# Fitting a minibinder to a DUF3189 family protein

Picture a phenylalanine on the side of a helix, its flat, greasy ring within reach of two helices from another protein. That ring belongs to our target, a DUF3189 family protein from a Bacillota bacterium, and the two helices belong to a 75-residue minibinder. Every structure and outcome here comes from computer prediction, and none has been tested experimentally.

Here is the target: MIYFYHCYRGAHLSCVAAALHLKRIQPSAGVKEILSLEYFDVLQNRDMGVPVLAGYSQGNPVCFVGLGSGSKIFARFADSLTTKMQVPLQYKSVDCLECINLLTRIGGFISRFKGLKQIGRYLAARGVHKNLDKIFALVLQARGS

And here is the starting binder: LEEIIKKYPELFKGLDVTGPEAIAIIEEGEKQLEEAKEEAKEEGLEISDEDWKNVERMMDKFIKALIKERKKQNQ

Predicted complex (target, then binder):
């Protein structure tokens, strides 16, 4: 089974979702633990569209990727093509964009500016933390089905 | 198909794109990409050219994964 967590840039929501899936942080994690994640607020716009292998859970690859505003379009494409061609690829596509909030968006935007990266990272991590339970619910649905 | 192979030769390196099953997956993938662009317009989705490029990069990797899985199935 291949897991694809996707969000806008791949730097916040989907990165944290993959970390929750891999049990690198717990759903009770605070802002400090989110900020300690290797890939949190690391990916740039040029990195979008290329899935990042975060690790393996019970031999299953867990990836995250930034798809901008095209997450739903990719999800429809993947389902339609797999079904039409009758290929038995085992995958799950998880759209994390529903867990976005204004604080995460503002923090992510601010962190692009070199003099403001630390403030932007912190605001983005607080925004993710506010919705961490929602992100974890998506992970449980993908794993437990 | 030939135009996609010319544009993205690294993406198809090591794949048997001449087999009828690989060609069928690529051609259906191209068709569905065109349909996705039309559906986005009909739905009023404003997807930037940059976002399309990134979605297409992911779609290309997904097509490659389907071709590899199909070849495993035939072994």
């Amino acid at each position: 089974m291949i897991y694809f967590y996707h969000c806008y840039r791949g730097a916040h929501l989907s990165c944290v979702a993959a970390a929750l899936h891999l049990k690198r942080i717990q759903p009770s994690a605070g802002v400090k633990e989110i900020l300690s994640l290797e890939y949190f607020d690391v990916l740039q716009n040029r990195d979008m569209g290329v899935p990042v292998l975060a690790g393996y859970s019970q031999g299953n690859p867990v990836c995250f990727v930034g798809l901008g505003s095209g997450s739903k379009i990719f999800a429809r494409f993947a389902d339609s093509l797999t079904t039409k061609m009758q290929v038995p690829l085992q995958y799950k596509s998880v759209d994390c964009l529903e867990c976005i909030n204004l604080l995460t968006r503002i923090g992510g935007f601010i962190s692009r500016f070199k003099g403001l990266k630390q403030i932007g990272r912190y605001l983005a991590a607080r925004g993710v933390h506010k919705n961490l339970d929602k992100i974890f619910a998506l992970v449980l649905q993908a794993r437990g089905s | 198909l030939e135009e996609i192979i010319k544009k993205y030769p690294e993406l198809f390196k090591g794949l048997d794109v001449t087999g009828p099953e690989a060609i069928a997956i690529i051609e259906e993938g191209e068709k569905q990409l065109e349909e996705a662009k039309e559906e986005a317009k009909e739905e009023g989705l404003e997807i930037s050219d940059e976002d399309w490029k990134n979605v297409e990069r992911m779609m290309d990797k997904f097509i490659k994964a389907l071709i590899k899985e199909r070849k495993k199935q035939n072994q």

The ring is the target's Phe77. The binder's second helix runs past it, while the third reaches the target's Phe4, Pro51 and Phe74. Each candidate carries a few binder mutations and is compared with the best design so far, which we call the template.

## Asn54 to Ala and Met59 to Lys

With Asn54 to Ala and Met59 to Lys in place, the target is predicted to be engaged far better than by the starting design. Both sit in the third helix. Ala54 keeps the contact with the target's Met48, and Lys59 stays against Phe77 but leaves Phe74. In the second helix, Leu33 and Ala36 now reach Phe77, while Gln32 loses that ring and its hydrogen bond to the target's Ser80.

The helices may be seating better, though we cannot credit either mutation alone. This candidate becomes the template.

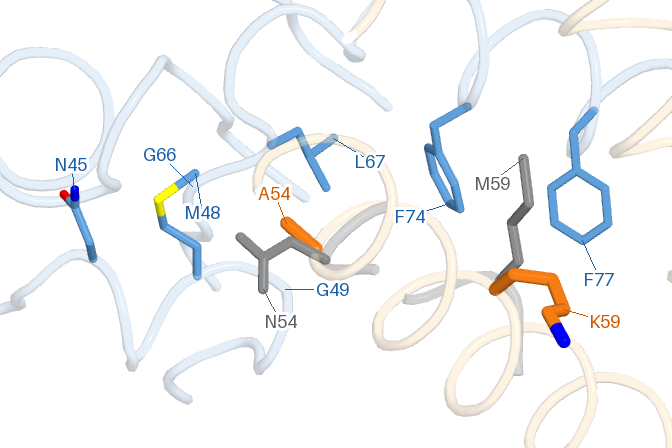
Asn54 to Ala and Met59 to Lys, with old side chains gray, new ones orange, and target residues including Met48, Phe74 and Phe77 blue. These views use one predicted model apiece and draw its polar contacts as dashes; the text counts only contacts that most of the models share.

## Ala65 to Val and Leu66 to Val

Adding Ala65 to Val and Leu66 to Val should make binding about the same. Farther along the third helix, Val65 rests on the target's Leu89, which alanine only grazed. The shorter Val66 keeps the target's Val87 but gives up Leu81, Thr82 and Leu89. Gain and loss may cancel, and we keep the template.

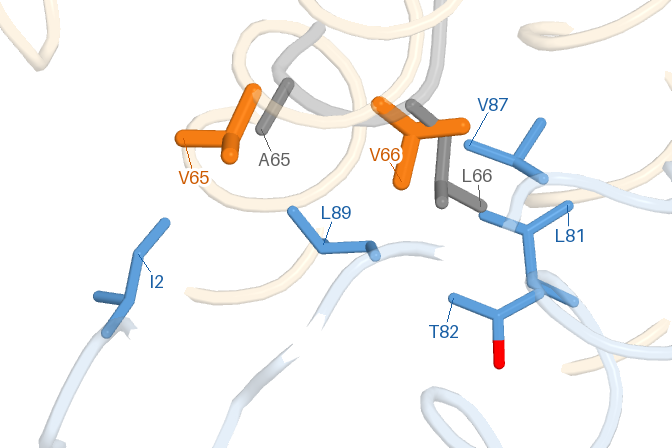
Ala65 to Val and Leu66 to Val beside the target's Leu81, Thr82, Val87 and Leu89.

## Leu33 to Phe and Arg70 to Val

Bearing Leu33 to Phe and Arg70 to Val, the binder is predicted to bind less strongly. Phe33 meets the target's Phe77, as leucine already did. Val70, late in the third helix, touches the target's Val87 but cannot make arginine's hydrogen bond to the Met85 backbone. Either the extra bulk or the lost bond could be responsible.

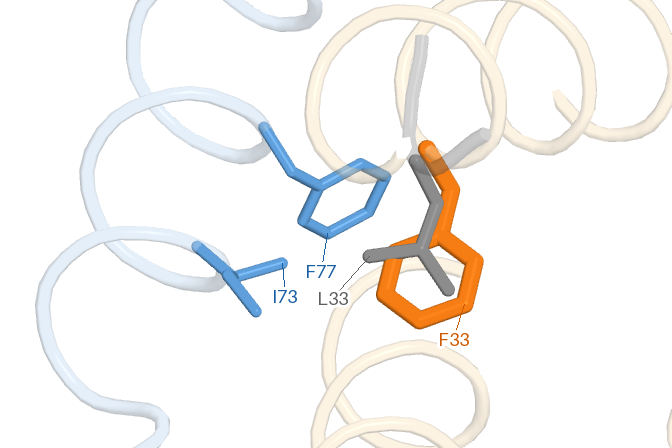
Leu33 to Phe near the target's Ile73 and Phe77.

## Ala40 to Val and Val55 to Tyr

With Ala40 to Val and Val55 to Tyr, the modeled binder grips the target far worse. In the template, Ala40 in the second helix lies against the target's Ile73, and Val55 in the third against Gly70. Glycine has no side chain, so its partners come very close to the backbone. Crowding is plausible, but the prediction settles on no reliable arrangement, so we cannot describe new contacts.

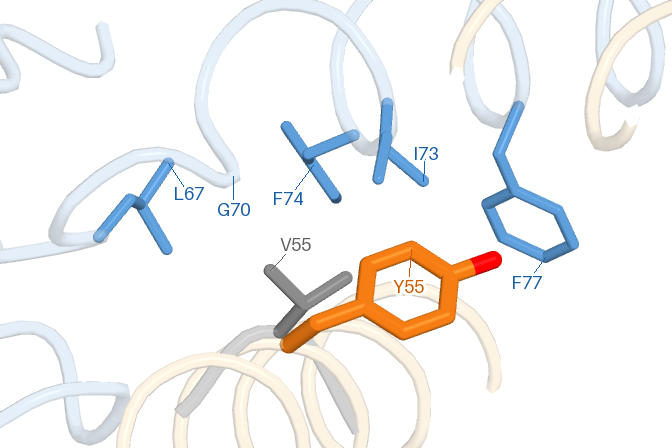
Val55 to Tyr near the target's Gly70, Ile73 and Phe74.

## Leu1 to Asn, Glu2 to Ser and Lys7 to Thr

What is modeled here is Leu1 to Asn, Glu2 to Ser and Lys7 to Thr, and the set appears to enhance binding. None of the old residues, all in the N-terminal loop, held the target consistently. Now Thr7 lies against the target's Val50, Asn1 brushes Arg46, and Ser2 stays free. The binder's Ile5 also picks up the target's Leu43.

The loop may be settling more snugly, although no single mutation is isolated. We carry all three forward as the new template.

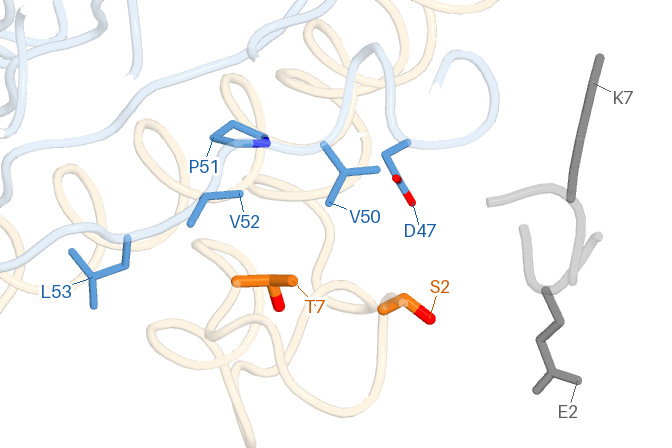
Lys7 to Thr and Glu2 to Ser, with the old binder laid onto the new pose and the target's Asp47, Val50 and Val52 drawn.

## Lys6 to Pro, Tyr8 to Leu and Leu33 to Phe

Let's talk about Lys6 to Pro, Tyr8 to Leu and Leu33 to Phe. Together they are predicted to hurt binding. Pro6 gains contact with the target's Tyr39 and a backbone hydrogen bond with Leu53. Leu8, in the first helix, keeps the target's Phe4 and Pro51 and adds a backbone bond to the latter, but loses Cys63. Phe33 again meets Phe77. The new bonds apparently cannot offset the cost, which may come from losing one ring or adding the other.

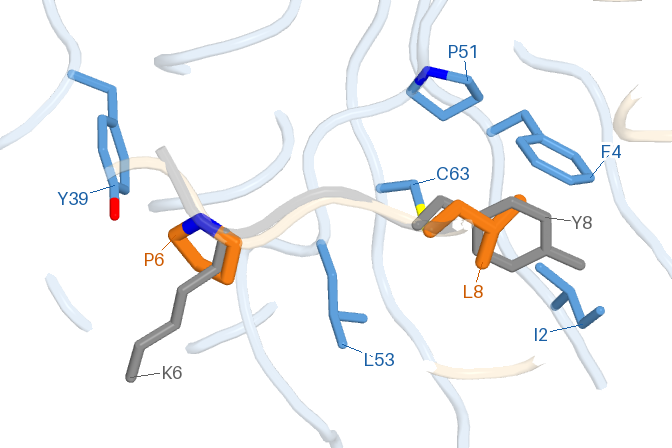
Tyr8 to Leu and Lys6 to Pro with the target's Phe4, Tyr39, Pro51, Leu53 and Cys63.

## Thr7 to Met and Phe62 to Val

With Thr7 to Met and Phe62 to Val, predicted engagement is far worse than the template's. Met7 preserves the contact with the target's Val50. Phe62, in the middle of the third helix, fills a pocket lined by the target's Phe4, Phe74, Phe77, Ala78, Thr82, Leu89 and Tyr91. Valine reaches only Phe74, Phe77 and Tyr91. A partly emptied hydrophobic pocket is the likelier explanation.

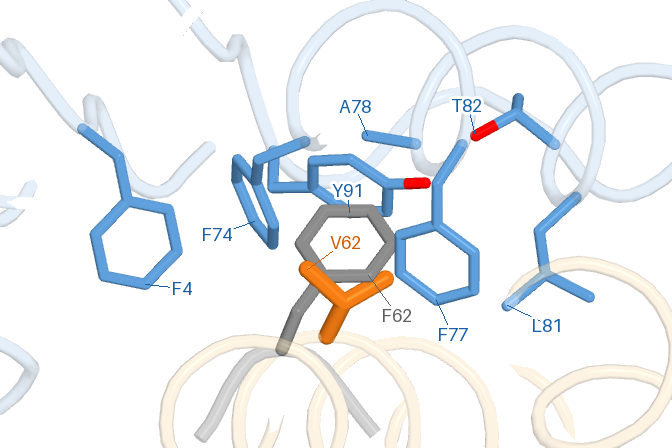
Phe62 to Val among the target's Phe4, Phe74, Phe77, Ala78 and Tyr91.

## Ile47 to Asn, Asp51 to Asn and Gln73 to Asn

Adding Ile47 to Asn, Asp51 to Asn and Gln73 to Asn should make binding weaker. Ile47, in the loop before the third helix, covers the target's Ser69, Gly70 and Ile73; asparagine offers only a hydrogen bond to Ser69. Asn51 still bonds to the target's Tyr8 and Ser69 side chains, but loses aspartate's charge and its bond to the Ser69 backbone. Near the C-terminus, Asn73 scarcely reaches the target's Pro88, where glutamine rested. Several small losses may add up.

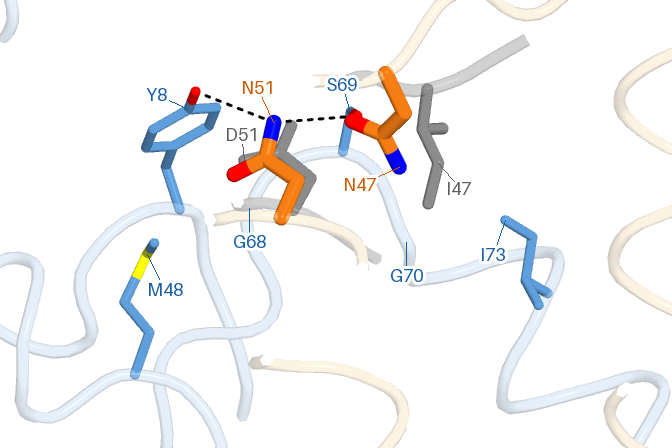
Asp51 to Asn and Ile47 to Asn beside the target's Tyr8, Ser69, Gly70 and Ile73.

## Thr7 to Tyr, Glu50 to Leu and Lys61 to Arg

Bearing Thr7 to Tyr, Glu50 to Leu and Lys61 to Arg, the binder has roughly unchanged predicted strength. Tyr7 leaves the target's Val50 and only skims Leu53, while Arg61 keeps Pro51 and adds Val50, perhaps compensating. Leu50 gives up a marginal touch on the target's Asn45. Threonine at binder position 7 therefore looks replaceable, but the template stays.

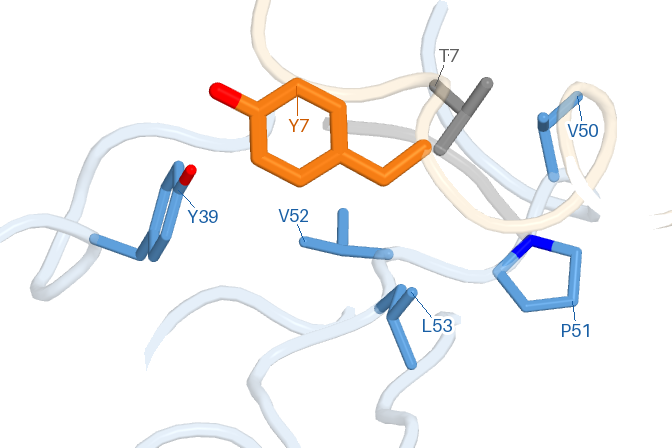
Thr7 to Tyr near the target's Val50, Pro51 and Leu53.

## Leu33 to Phe and Val55 to Ala

With Leu33 to Phe and Val55 to Ala, this binder is expected to grip far worse. Phe33 still meets the target's Phe77, but Ala55 loses Gly70, and the binder's Ile47 slips off Ser69 and Gly70. This drop exceeds those of the earlier Phe33 candidates, suggesting that alanine leaves a gap. With tyrosine also appearing in a much poorer candidate, position 55 may need a close match in size.

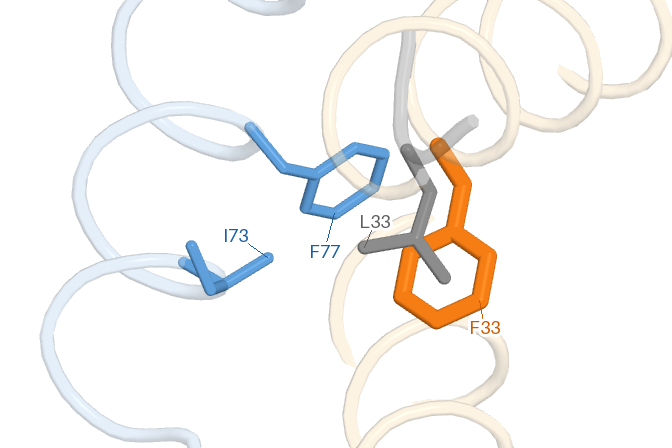
Leu33 to Phe, with the target's Ile73 and Phe77 drawn.

## Gln32 to Met and Glu39 to Gln

Here we model Gln32 to Met and Glu39 to Gln, which appear to leave binding essentially unaffected. Both lie in the second helix. Met32 keeps the target's Ser80 and Leu81 and adds Lys84. Residue 39 only grazes the target's Arg76, whether charged or neutral, so it probably has little to lose. Neither mutation is kept.

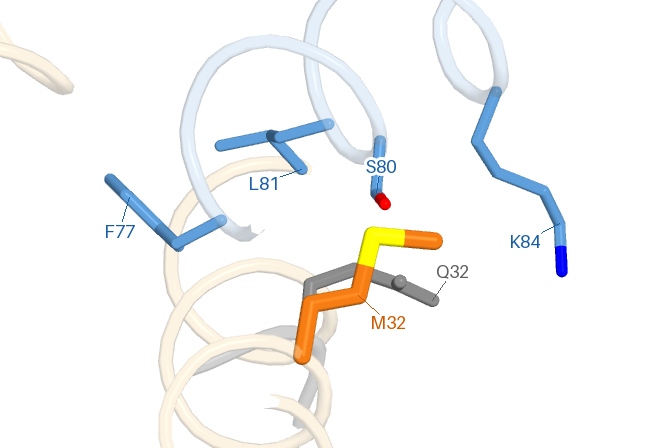
Gln32 to Met alongside the target's Phe77, Ser80, Leu81 and Lys84.

## Gln32 to Met, Met58 to Ile and Glu69 to Tyr

Let's turn to Gln32 to Met, Met58 to Ile and Glu69 to Tyr. They hurt predicted binding badly. Met32, just seen to be tolerated, adds the target's Phe77. Ile58 keeps all of methionine's partners, including the target's Phe4, Pro51 and Phe74, though its branched shape may fit less comfortably. Tyr69 abandons the target's Val87, Pro88 and Leu89 for a faint touch on Gln90. That is the clearest loss, but we cannot separate it from the change at 58.

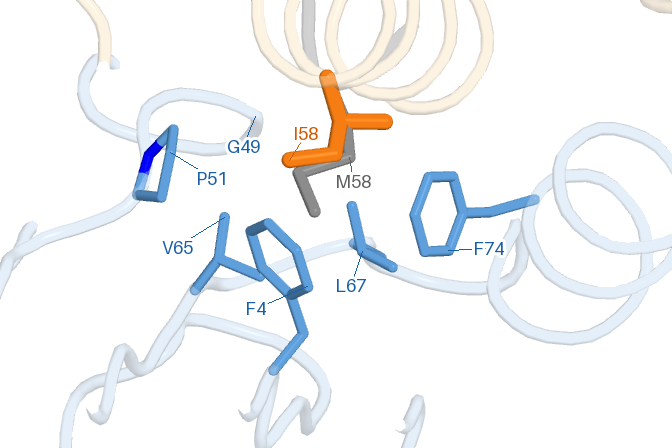
Met58 to Ile among the target's Phe4, Pro51, Val65, Leu67 and Phe74.

## Glu50 to Ser, Asp51 to Phe and Gln73 to Met

With Glu50 to Ser, Asp51 to Phe and Gln73 to Met in place, the target is engaged far worse in the prediction. Ser50 loses only a slight contact, and Met73 retains the target's Pro88. Phe51 spreads over the target's Tyr8, Met48, Gly68 and Ser69, but makes none of aspartate's hydrogen bonds. Covering polar groups without offering them a partner is usually costly, and probably is here.

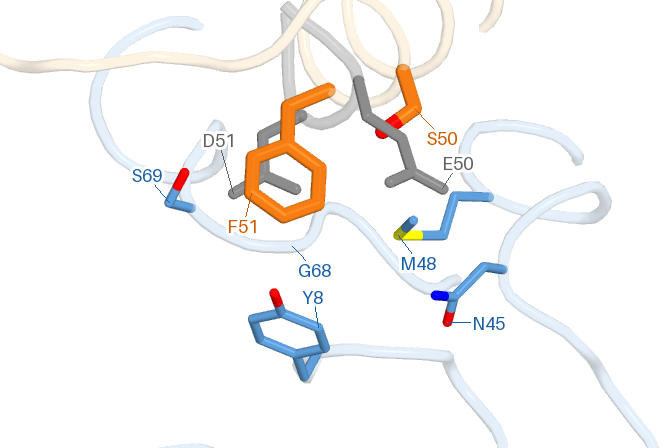
Asp51 to Phe and Glu50 to Ser near the target's Tyr8, Asn45, Met48 and Ser69.

## Glu3 to Ser and Lys6 to Pro

Adding Glu3 to Ser and Lys6 to Pro should make no real difference to binding. At these previously unengaged loop positions, Ser3 brushes the target's Glu38 and Pro6 leans on Leu53, while the binder's Ile5 loses Leu43. Proline seems tolerated, which shifts suspicion in its earlier candidate toward Leu8 or Phe33. The template is unchanged.

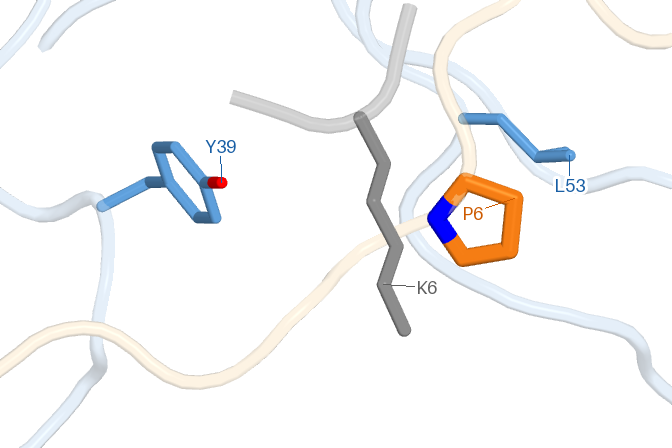
Lys6 to Pro beside the target's Tyr39 and Leu53.

## Ile5 to Glu, Thr7 to Lys and Leu33 to Phe

Bearing Ile5 to Glu, Thr7 to Lys and Leu33 to Phe, the binder is computed to bind less strongly. Ile5 nestles among the target's Tyr39, Val42, Leu43 and Val52; glutamate holds none of them, and Lys7 leaves Val50. Charged side chains are poor partners for such a greasy patch. Still, Phe33, again on the target's Phe77, could share the blame.

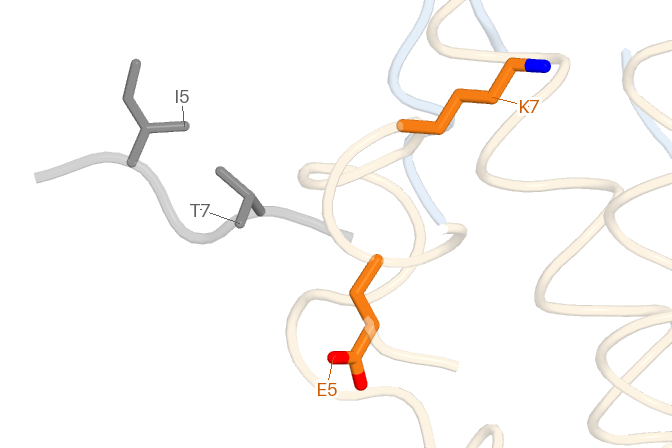
Ile5 to Glu and Thr7 to Lys, with the old binder laid onto the new pose and no target residue close enough to draw.

## Ile47 to His, Asp51 to Leu and Leu66 to Ile

With Ile47 to His, Asp51 to Leu and Leu66 to Ile, the predicted grip is far worse. His47 loses its hold on the target, and Leu51 trades aspartate's hydrogen bonds for glancing contacts around the target's Ser69. Ile66 keeps the target's Val87 and Leu89 but loses Leu81 and Thr82. Since shortening residue 66 was tolerated alongside Val65, the damage more likely lies at 47 and 51.

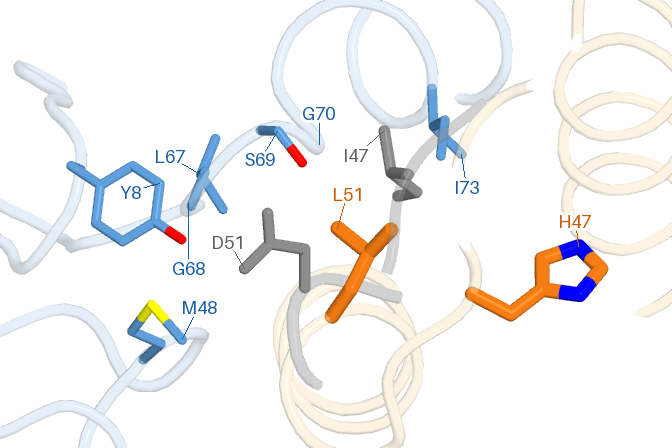
Asp51 to Leu and Ile47 to His near the target's Tyr8, Ser69, Gly70 and Ile73.

## Leu11 to Ala and Lys61 to Gln

What is modeled in this case is Leu11 to Ala and Lys61 to Gln, and binding appears about the same. Ala11, in the first helix, no longer reaches the target's Leu53. Gln61 lies against the target's Pro51 as lysine and arginine did, suggesting that this contact needs a carbon chain more than a charge. We stay with the template.

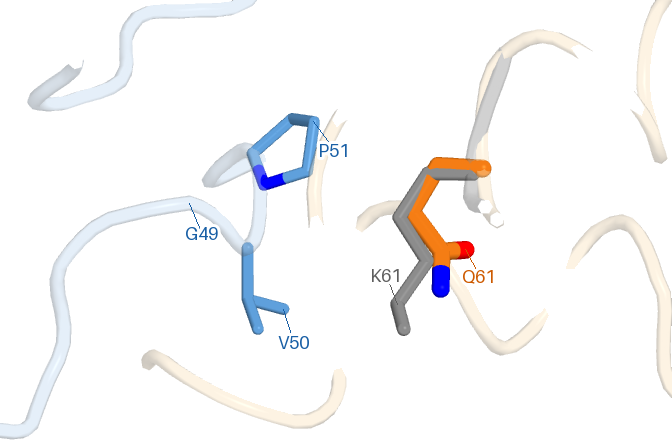
Lys61 to Gln beside the target's Gly49, Val50 and Pro51.

## Leu33 to Val, Ala54 to Asn and Met58 to Phe

Let's talk about Leu33 to Val, Ala54 to Asn and Met58 to Phe. They are predicted to hurt binding. Val33 falls short of the target's Phe77, and the binder's Ala36 and Ala40 lose their contacts along that same target helix. Asn54 still touches the target's Met48, and Phe58 keeps methionine's partners. The second helix may have loosened, but the contacts do not tell us which mutation is responsible.

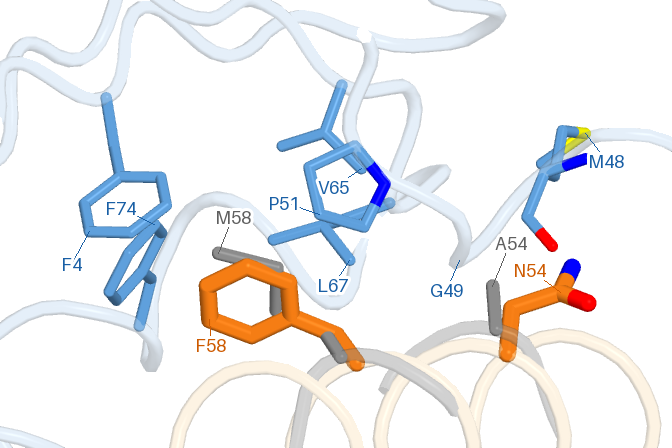
Met58 to Phe and Ala54 to Asn with the target's Phe4, Met48, Pro51 and Phe74.

## The resulting design

The best design carries Leu1 to Asn, Glu2 to Ser, Lys7 to Thr, Asn54 to Ala and Met59 to Lys. Its interface is confidently modeled, and it is predicted to bind far better than the starting design.

Its sequence is: NSEIIKTYPELFKGLDVTGPEAIAIIEEGEKQLEEAKEEAKEEGLEISDEDWKAVERMKDKFIKALIKERKKQNQ

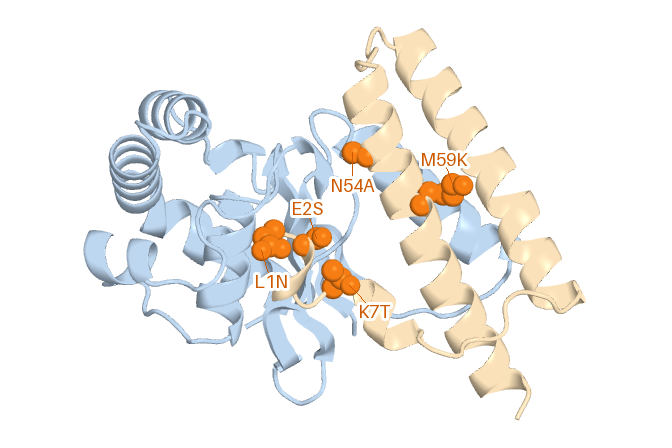
The whole final complex, with the target pale blue, the binder pale orange, and side chains that differ from the start as orange spheres.

## What this target wants

The predictions favor a hydrophobic center on the binder's third helix: a large aromatic at 62 for the pocket around the target's Phe74 and Tyr91, a flexible methionine at 58, and a valine at 55 against the target's Gly70. Beside that center, they favor Asp51 hydrogen bonding to the target's Tyr8 and Ser69, with a nonpolar Ile47 nearby. Ala54 and Lys59 are favored as a pair.

On the second helix, the preference is for Leu33 and small alanines at 36 and 40, facing the target's Ile73 and Phe77. At the edges, the best model has Ile5 in its greasy patch, Glu43 in a salt bridge with the target's Arg76, and Glu69 and Arg70 along the target's Met85 to Leu89. Binder positions 6, 7, 11, 32, 39, 50 and 61 look more forgiving.

Because mutations came in groups, the warnings are inferences. The predictions argue against shrinking residue 62, resizing 33 or 55, putting a charge at 5, or replacing the hydrogen bonds of Asp51 with hydrophobic bulk.